# Nanobody recognition of a putative transcriptional regulator from Treponema

The target, a putative transcriptional regulator from Treponema (possibly a single domain of it): MDEKNKPVINLEATAANIKDFRLRKGYSVRDLQKIFGFSSVEAIYGWEKGKYLPSIDNLIILASIYGVSVDDIIIKG

The starting nanobody, numbered sequentially rather than by an antibody scheme: QVQLQESGGGLVQAGSSLRLACAATGSIDFILEMGWYRQAPGKQRGMVAIIMPGDITKYADSVKGRFTISRDNAKNTVYLQMNSLKPEDTATYYCHADVVRRIGGRPHPVNYWGQGTQVTVSS

The two are predicted to dock like this:
């Protein structure tokens, strides 16, 4: 395995990007809660505050909802 | 299944008004966007007006100030009020909806189109 090319996701920048895409579409955090069927808004706040990444499945859904690619959402470095 | 039922098209004189309606029915968990697109013969289908949650709207430049989109949240219905109609507004108007259907607990965004309603504006 080539360790020197290992990508590092920037959680803070990715979180800001997730929030920015939501605001461009005009969705509230509660709108996303309803879309995903979550019992609370805490997961979405966690994503947008950089506490943790969405799961890969939830990233795919976010990208579809926002009309972008997963690569558009994820910020590296 | 989701169905889009359009109504309100017709033949009118220039300067007149029409109101289109589109009701979405079926298995809908969340509406991401609803709106109207139009296609004249020999042209590509183009966005006319869309409405998203929070009543965020977007209009084509050619209709801004003349057309107004609105929504009845309780009925999953959008309306397009078309004022000061011009011959260039002549087209088939299609309702479009981007909705979420949860299948097995997973959200699936799906796009639906109506069959279209004809609007003809005579000079």
């Amino acid at each position: 395995m080539d360790e020197k090319n290992k990508p590092v996701i920037n959680l803070e920048a990715t979180a800001a990007n997730i929030k920015d895409f939501r605001l461009r579409k005009g969705y509230s955090v509660r709108d996303l809660q309803k879309i995903f069927g979550f019992s609370s808004v805490e997961a979405i706040y966690g994503w947008e505050k950089g506490k943790y990444l969405p799961s890969i499945d939830n990233l795919i859904i976010l990208a579809s909802i926002y009309g972008v690619s997963v690569d558009d959402i994820i910020i590296k470095g | 299944q989701v169905q889009l039922q359009e109504s309100g098209g017709g033949l009118v004189q220039a300067g007149s008004s029409l109101r289109l309606a589109c009701a979405a029915t079926g298995s809908i968990d969340f509406i991401l966007e609803m709106g109207w697109y139009r296609q004249a013969p020999g042209k590509q289908r183009g966005m006319v007006a869309i409405i998203m949650p929070g009543d965020i709207t977007k209009y084509a430049d050619s209709v801004k100030g003349r057309f107004t989109i609105s929504r009845d949240n309780a009925k999953n219905t959008v309306y397009l009020q078309m004022n000061s109609l011009k011959p260039e507004d002549t087209a088939t108007y299609y309702c479009h909806a981007d909705v979420v259907r949860r299948i097995g607990g997973r959200p699936h965004p799906v796009n639906y189109w109506g069959q279209g309603t004809q609007v003809t504006v005579s000079s």

All structures and outcomes described here were computed, and none was confirmed by experiment.

## CDR3 and the target's helices

The first step, D98W in CDR3, raised predicted affinity sharply. The starting nanobody had no reliable placement on the target, whereas the variant settled with Trp98 against target Ser64 and Ile65. A broad aromatic ring probably suited this partly nonpolar surface better than a carboxylate, which is costly to bury. The variant became the parent sequence.

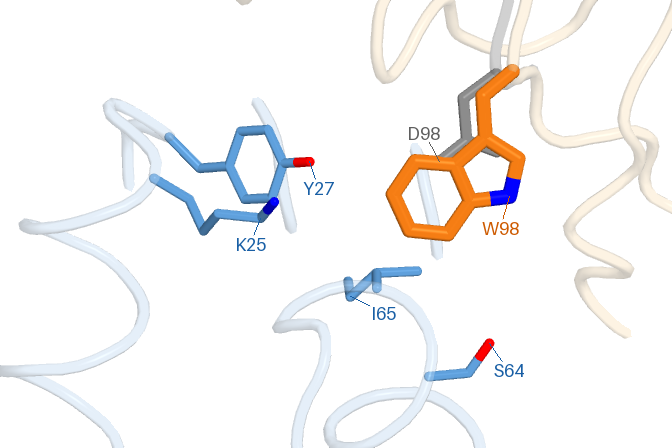
D98W beside target Ser64 and Ile65, with the old side chain gray, the new one orange and target residues blue. The close-ups each come from a single predicted structure, whose polar contacts are dashed; the text counts only contacts that most of the models share.

With P107L, also in CDR3, predicted affinity fell steeply. Pro107 had rested against target Ile35, Phe36 and Ile61, and the leucine variant could not be placed with confidence. Since both residues are nonpolar, the compact ring or its restraint on the loop probably mattered.

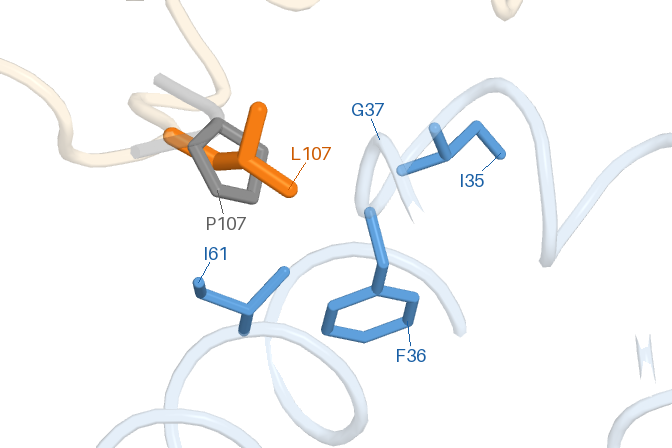
P107L near target Ile35, Phe36 and Ile61.

A large fall in predicted affinity also followed P109S. This CDR3 proline had lain against target Ile65, and serine left the binding mode uncertain. A small polar residue may have removed both nonpolar contact and loop stiffness.

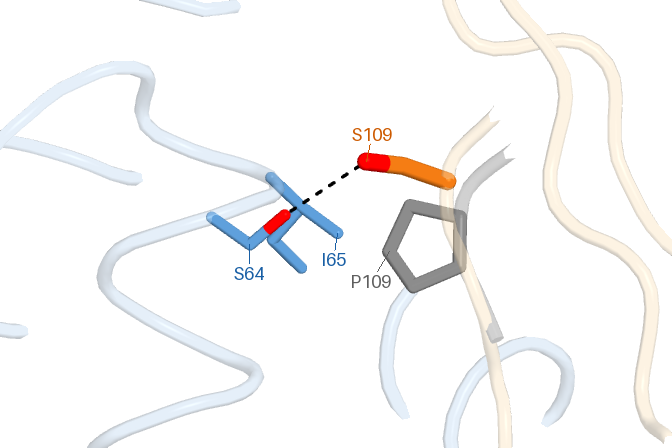
P109S near target Ser64 and Ile65.

## CDR1 and CDR2 around target Tyr27

L32V in CDR1 lowered predicted affinity greatly. Binder Leu32 had bridged Tyr27, in a target loop, and the helical residues Ile35 and Ile65. No dependable complex emerged with valine, which may have been too short to span them.

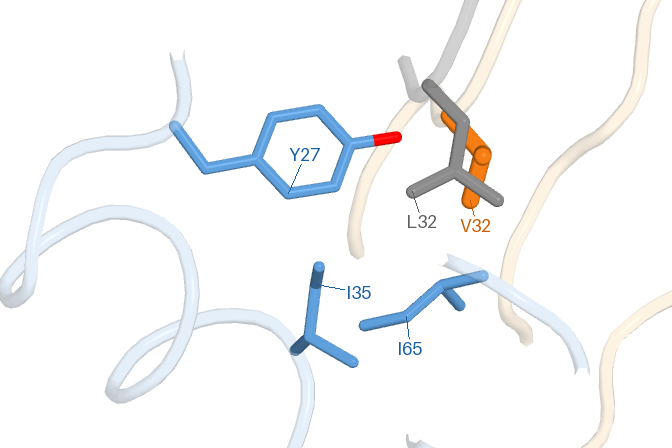
L32V among target Tyr27, Ile35 and Ile65.

Predicted affinity dropped far below that of the parent sequence with P53L in CDR2. Like the proline, leucine met target Tyr27, and it also reached Asp31. Elsewhere, binder Arg102 gained a hydrogen bond to the backbone of target Ile35 but left Gly37, while binder Leu32 lost its packing on Tyr27. The longer side chain may have disturbed the fit of the neighboring loops.

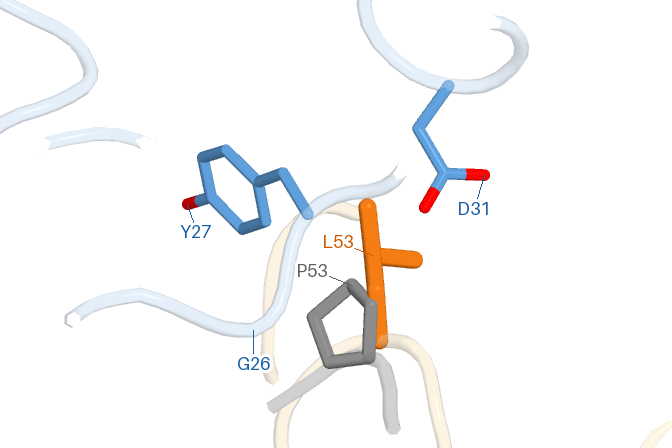
P53L beside target Tyr27 and Asp31.

P53V left predicted affinity essentially unchanged. Valine kept the contact with target Tyr27, suggesting that a compact nonpolar residue was enough here. Binder Arg106 exchanged its hydrogen bond to target Asn58 for a salt bridge with Asp57. With no clear gain, the parent sequence kept Pro53.

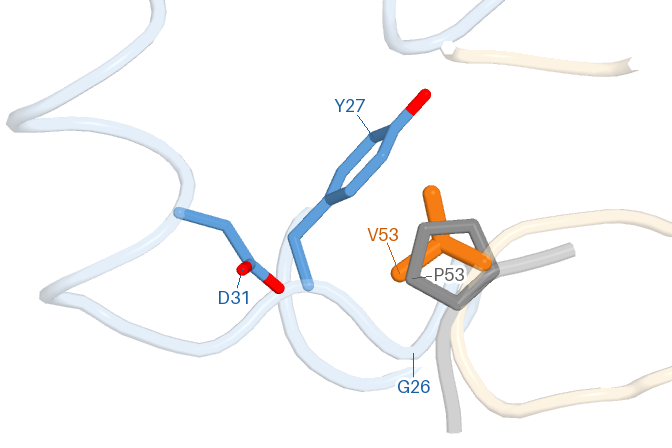
P53V near target Gly26, Tyr27 and Asp31.

The pair P53L+W98Q caused a large fall in predicted affinity. Pro53 had touched target Tyr27 and Trp98 had covered Ser64 and Ile65, but the variant had no well-defined position. P53L was already damaging alone, so the cost of the polar glutamine could not be judged separately.

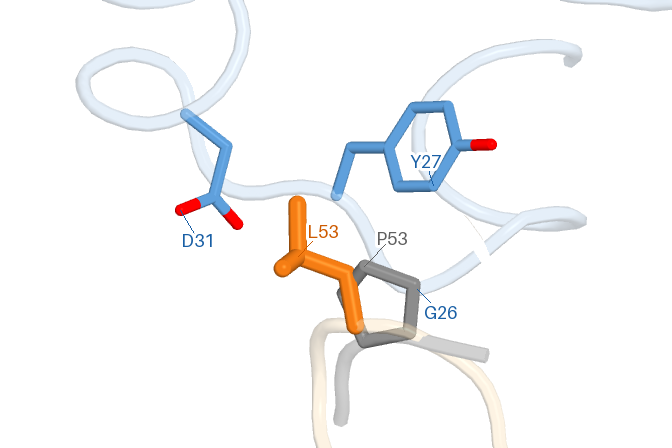
P53L, from the pair P53L+W98Q, near target Tyr27 and Asp31.

## The helix end at target Lys34 and Ile35, and the adjoining patch

Predicted affinity fell with R102Q in CDR3. Arg102 had hydrogen-bonded to the backbone of target Lys34 and lain against Gly37, whereas glutamine bonded to the backbone of Ile35 instead. Binder Leu32 also lost its packing on target Tyr27, and Pro107 its packing on Ile35. The new bond apparently did not make up for these changes.

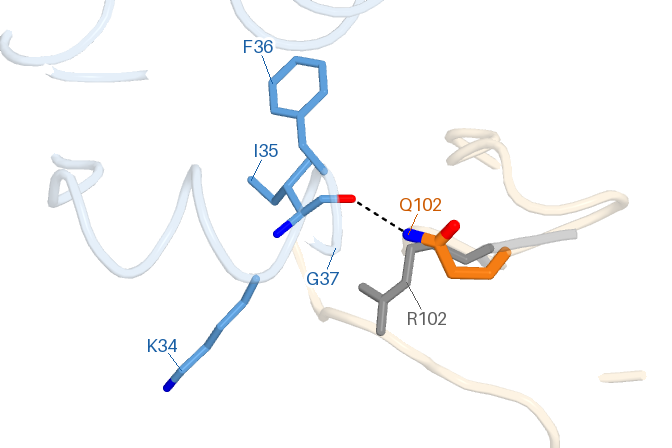
R102Q beside target Lys34, Ile35 and Gly37.

R102Y+R106G, both in CDR3, brought predicted affinity down sharply. The arginines had supplied hydrogen bonds to the target's Lys34 backbone and to Asn58, and without them no trustworthy placement was found. Lost polar anchoring was a plausible cause, although this step could not divide the effect between the replacements.

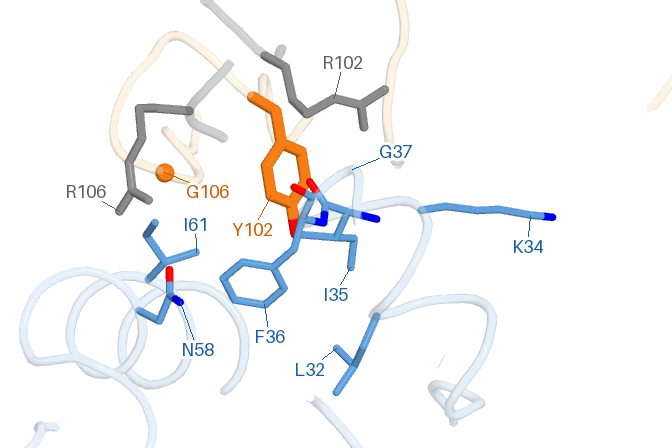
R102Y+R106G laid onto the parent sequence's pose, near target Lys34, Gly37 and Asn58.

Even the conservative L32I produced a steep fall in predicted affinity. Leucine had fitted among target Tyr27, Ile35 and Ile65, yet its isomer gave no reliable complex. Isoleucine and valine both branch next to the backbone, so shape, rather than size or hydrophobicity alone, probably governed this site.

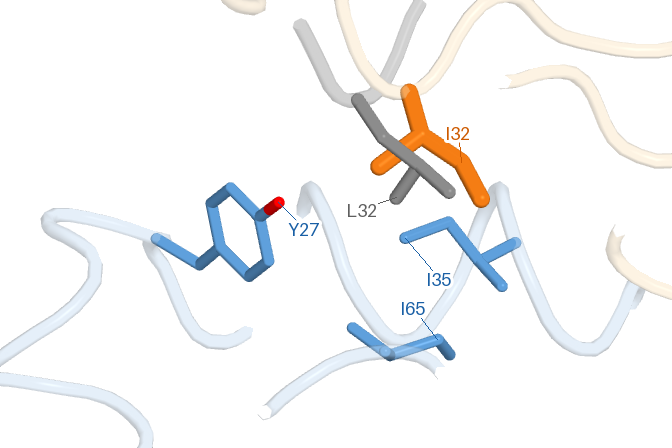
L32I among target Tyr27, Ile35 and Ile65.

With R102H, predicted affinity rose. Histidine gave up arginine's contact with target Gly37 but hydrogen-bonded to the backbone of both Lys34 and Ile35. Its rigid polar ring may have matched the exposed backbone at this helix end better than flexible arginine or glutamine. Binder Pro107 again lost contact with Ile35, so that loss alone was unlikely to explain the glutamine result. His102 joined Trp98 in the parent sequence.

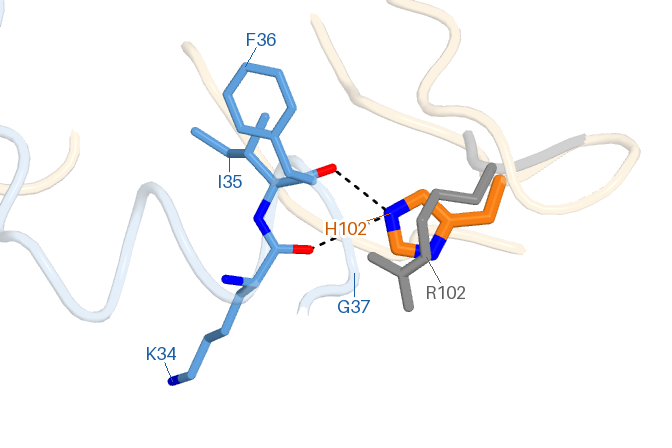
R102H beside target Lys34, Ile35 and Gly37.

## CDR2 and the loop after target Lys25

L32V+G54F lowered predicted affinity greatly. The nanobody adopted a different pose, in which position 32 left target Tyr27 and Ile35 and only grazed Lys25, Ser64, Ile65 and Gly67. Phe54 in CDR2 lay against target Ile35 and Ile61, where glycine had made no lasting contact. These new contacts did not rescue L32V, which had been harmful by itself.

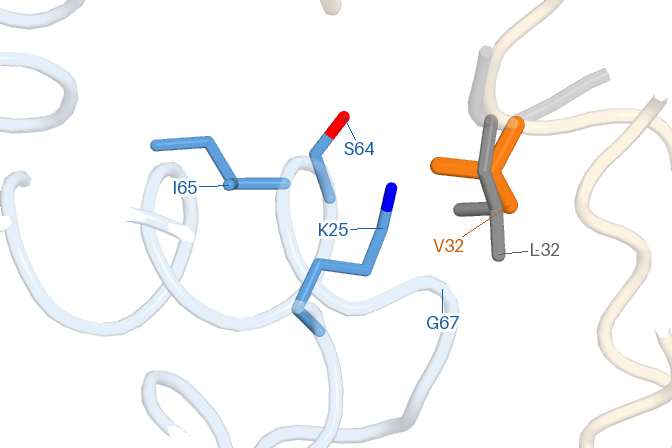
L32V from L32V+G54F, with the old binder laid onto the new pose, near target Lys25, Ser64, Ile65 and Gly67.

A rise in predicted affinity came with M52R+G54A in CDR2. Met52 had only brushed target Lys25, whereas arginine hydrogen-bonded to its backbone, despite bringing like charges close together. Ala54 made a light new contact with target Gly26. In CDR1, Phe30 gained packing on target Tyr27 and Leu32 gained a backbone hydrogen bond to it, suggesting closer seating against this loop. Neither replacement was tested alone, and both entered the parent sequence.

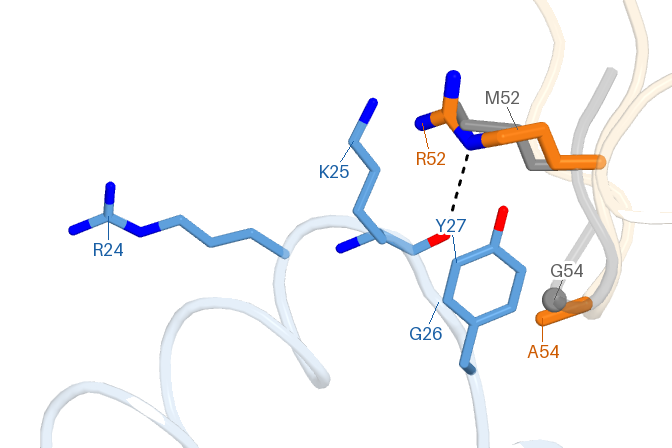
M52R+G54A beside target Lys25, Gly26 and Tyr27.

## The rim at target Asn58

Predicted affinity fell with R106G. Arg106 had hydrogen-bonded to target Asn58, and glycine made no persistent contact. A long polar side chain appeared useful for reaching this edge of the site.

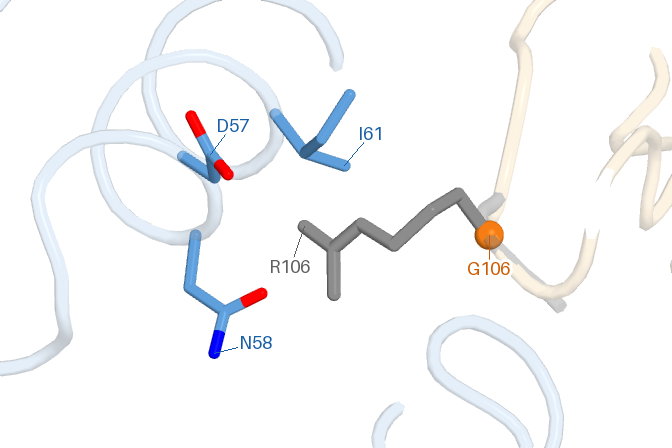
R106G near target Asp57, Asn58 and Ile61.

For R106P, the fall in predicted affinity was large. Proline likewise lost the bond to target Asn58 and offered no stable contact in return. The contacts did not explain why it fared worse than glycine, although its ring may have strained the loop.

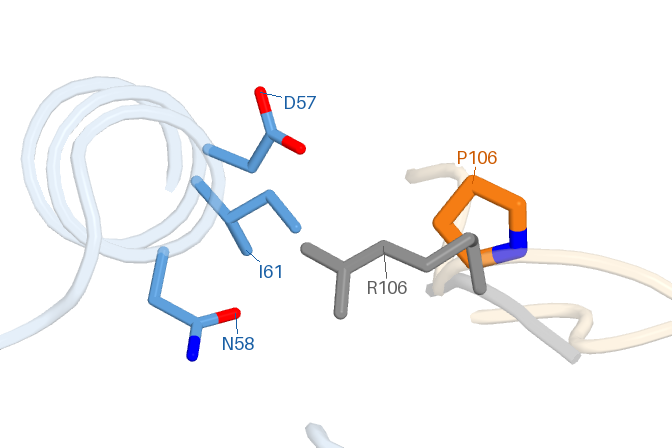
R106P near target Asp57, Asn58 and Ile61.

## The nonpolar center around target Ile35

F30W in CDR1 sent predicted affinity sharply down. Phe30 had nestled against target Tyr27, Asp31, Lys34 and Ile35, and the tryptophan variant could not be positioned reliably. The larger ring was probably too bulky for this site.

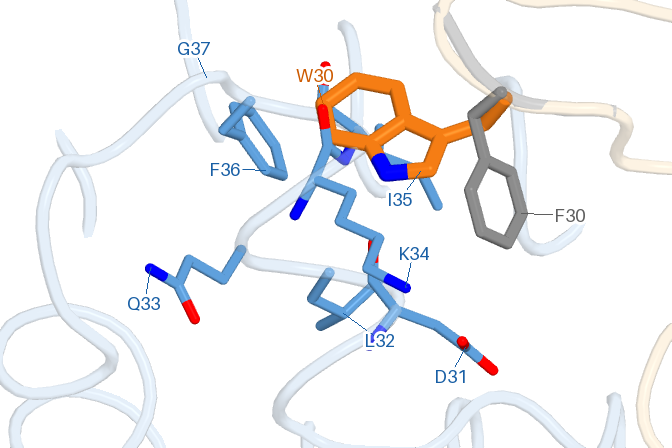
F30W laid onto the parent sequence's pose, near target Asp31, Lys34 and Ile35.

V100M in CDR3 lowered predicted affinity. Methionine touched target Ile35 just as valine had, and binder Ala54 pressed closer to target Gly26, but Arg106 lost its hydrogen bond to Asn58. The longer side chain may have shifted CDR3 without adding useful packing of its own.

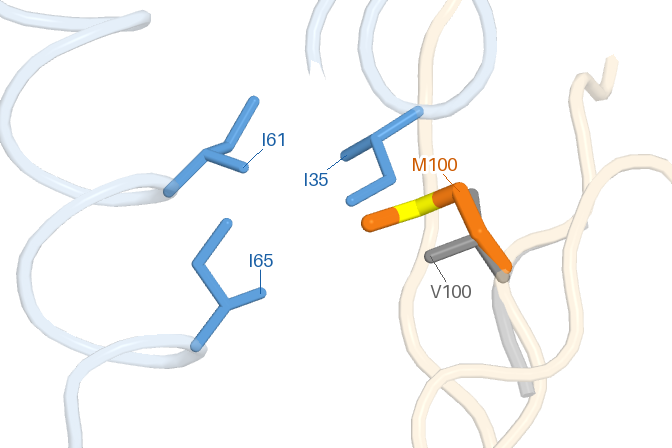
V100M near target Ile35, Ile61 and Ile65.

Predicted affinity fell a long way with P107Y. Pro107 had sat against target Phe36 and Ile61, and tyrosine, like leucine before it, left the pose uncertain. Both results suggested a need for proline's small size or fixed backbone geometry.

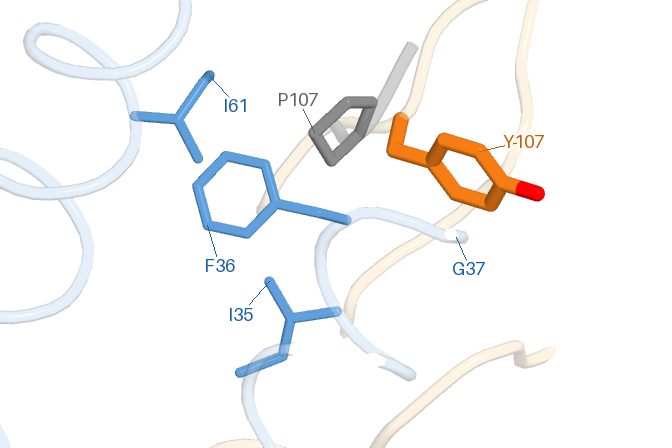
P107Y laid onto the parent sequence's pose, near target Phe36 and Ile61.

F30L+L32F, which swapped the two CDR1 side chains, caused a large fall in predicted affinity. Both original residues had contacted target Tyr27 and Ile35, with Phe30 extending to Asp31 and Lys34, and Leu32 reaching Ile65 and making a backbone hydrogen bond to Tyr27. The variant had no dependable binding mode. Neither replacement could be singled out, but preserving the overall composition was not enough.

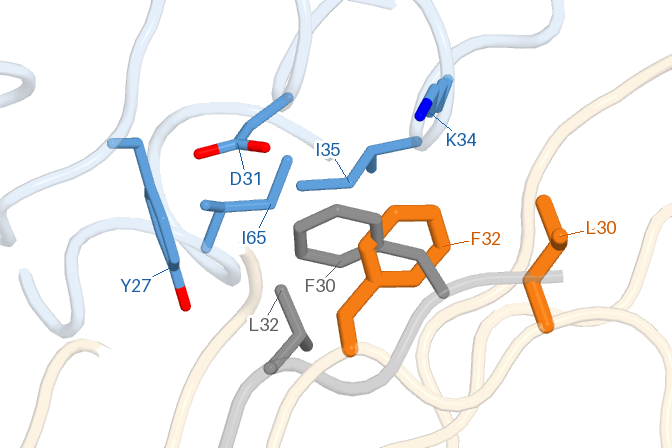
F30L+L32F near target Tyr27, Asp31, Lys34, Ile35 and Ile65.

## What the target asks of a binder

The best design carried M52R+G54A+D98W+R102H, with a confidently modelled interface and a predicted affinity far above that of the starting nanobody.

Its sequence: QVQLQESGGGLVQAGSSLRLACAATGSIDFILEMGWYRQAPGKQRGMVAIIRPADITKYADSVKGRFTISRDNAKNTVYLQMNSLKPEDTATYYCHAWVVRHIGGRPHPVNYWGQGTQVTVSS

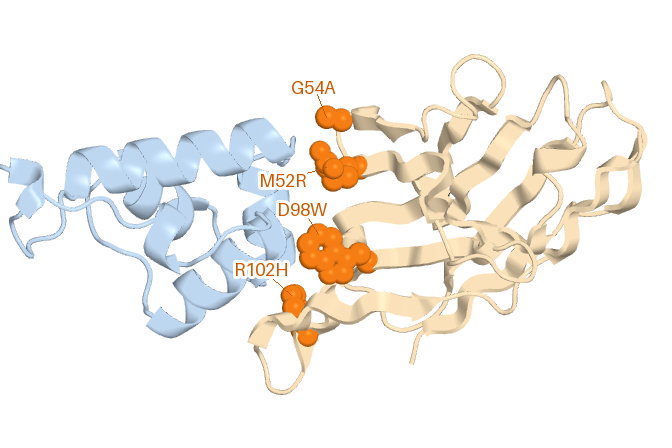
The whole final complex, with the target pale blue, the binder pale orange and the side chains that differ from the start as orange spheres.

The predictions favored closely fitted nonpolar side chains over target Tyr27, Ile35, Phe36, Ile61 and Ile65. On the binder, that meant phenylalanine at 30, leucine at 32, a large aromatic such as tryptophan at 98, valine at 100 and proline at 107. Position 53 accepted compact proline or valine. Proline was also preferred to serine at 109, although it was not among the main contacts of the final complex.

Around this center, the predictions favored hydrogen-bonding side chains: His102 for the backbone of target Lys34 and Ile35, Arg106 for Asn58, and Arg52, together with Ala54, for the Lys25 backbone and the adjoining loop.

They disfavored extra bulk at binder positions 30, 53, 100 and 107, branching next to the backbone at 32, aspartate at 98, and glycine or proline at 106. Shape appeared to count for as much as chemical class, since even an isomer of leucine could greatly reduce predicted affinity.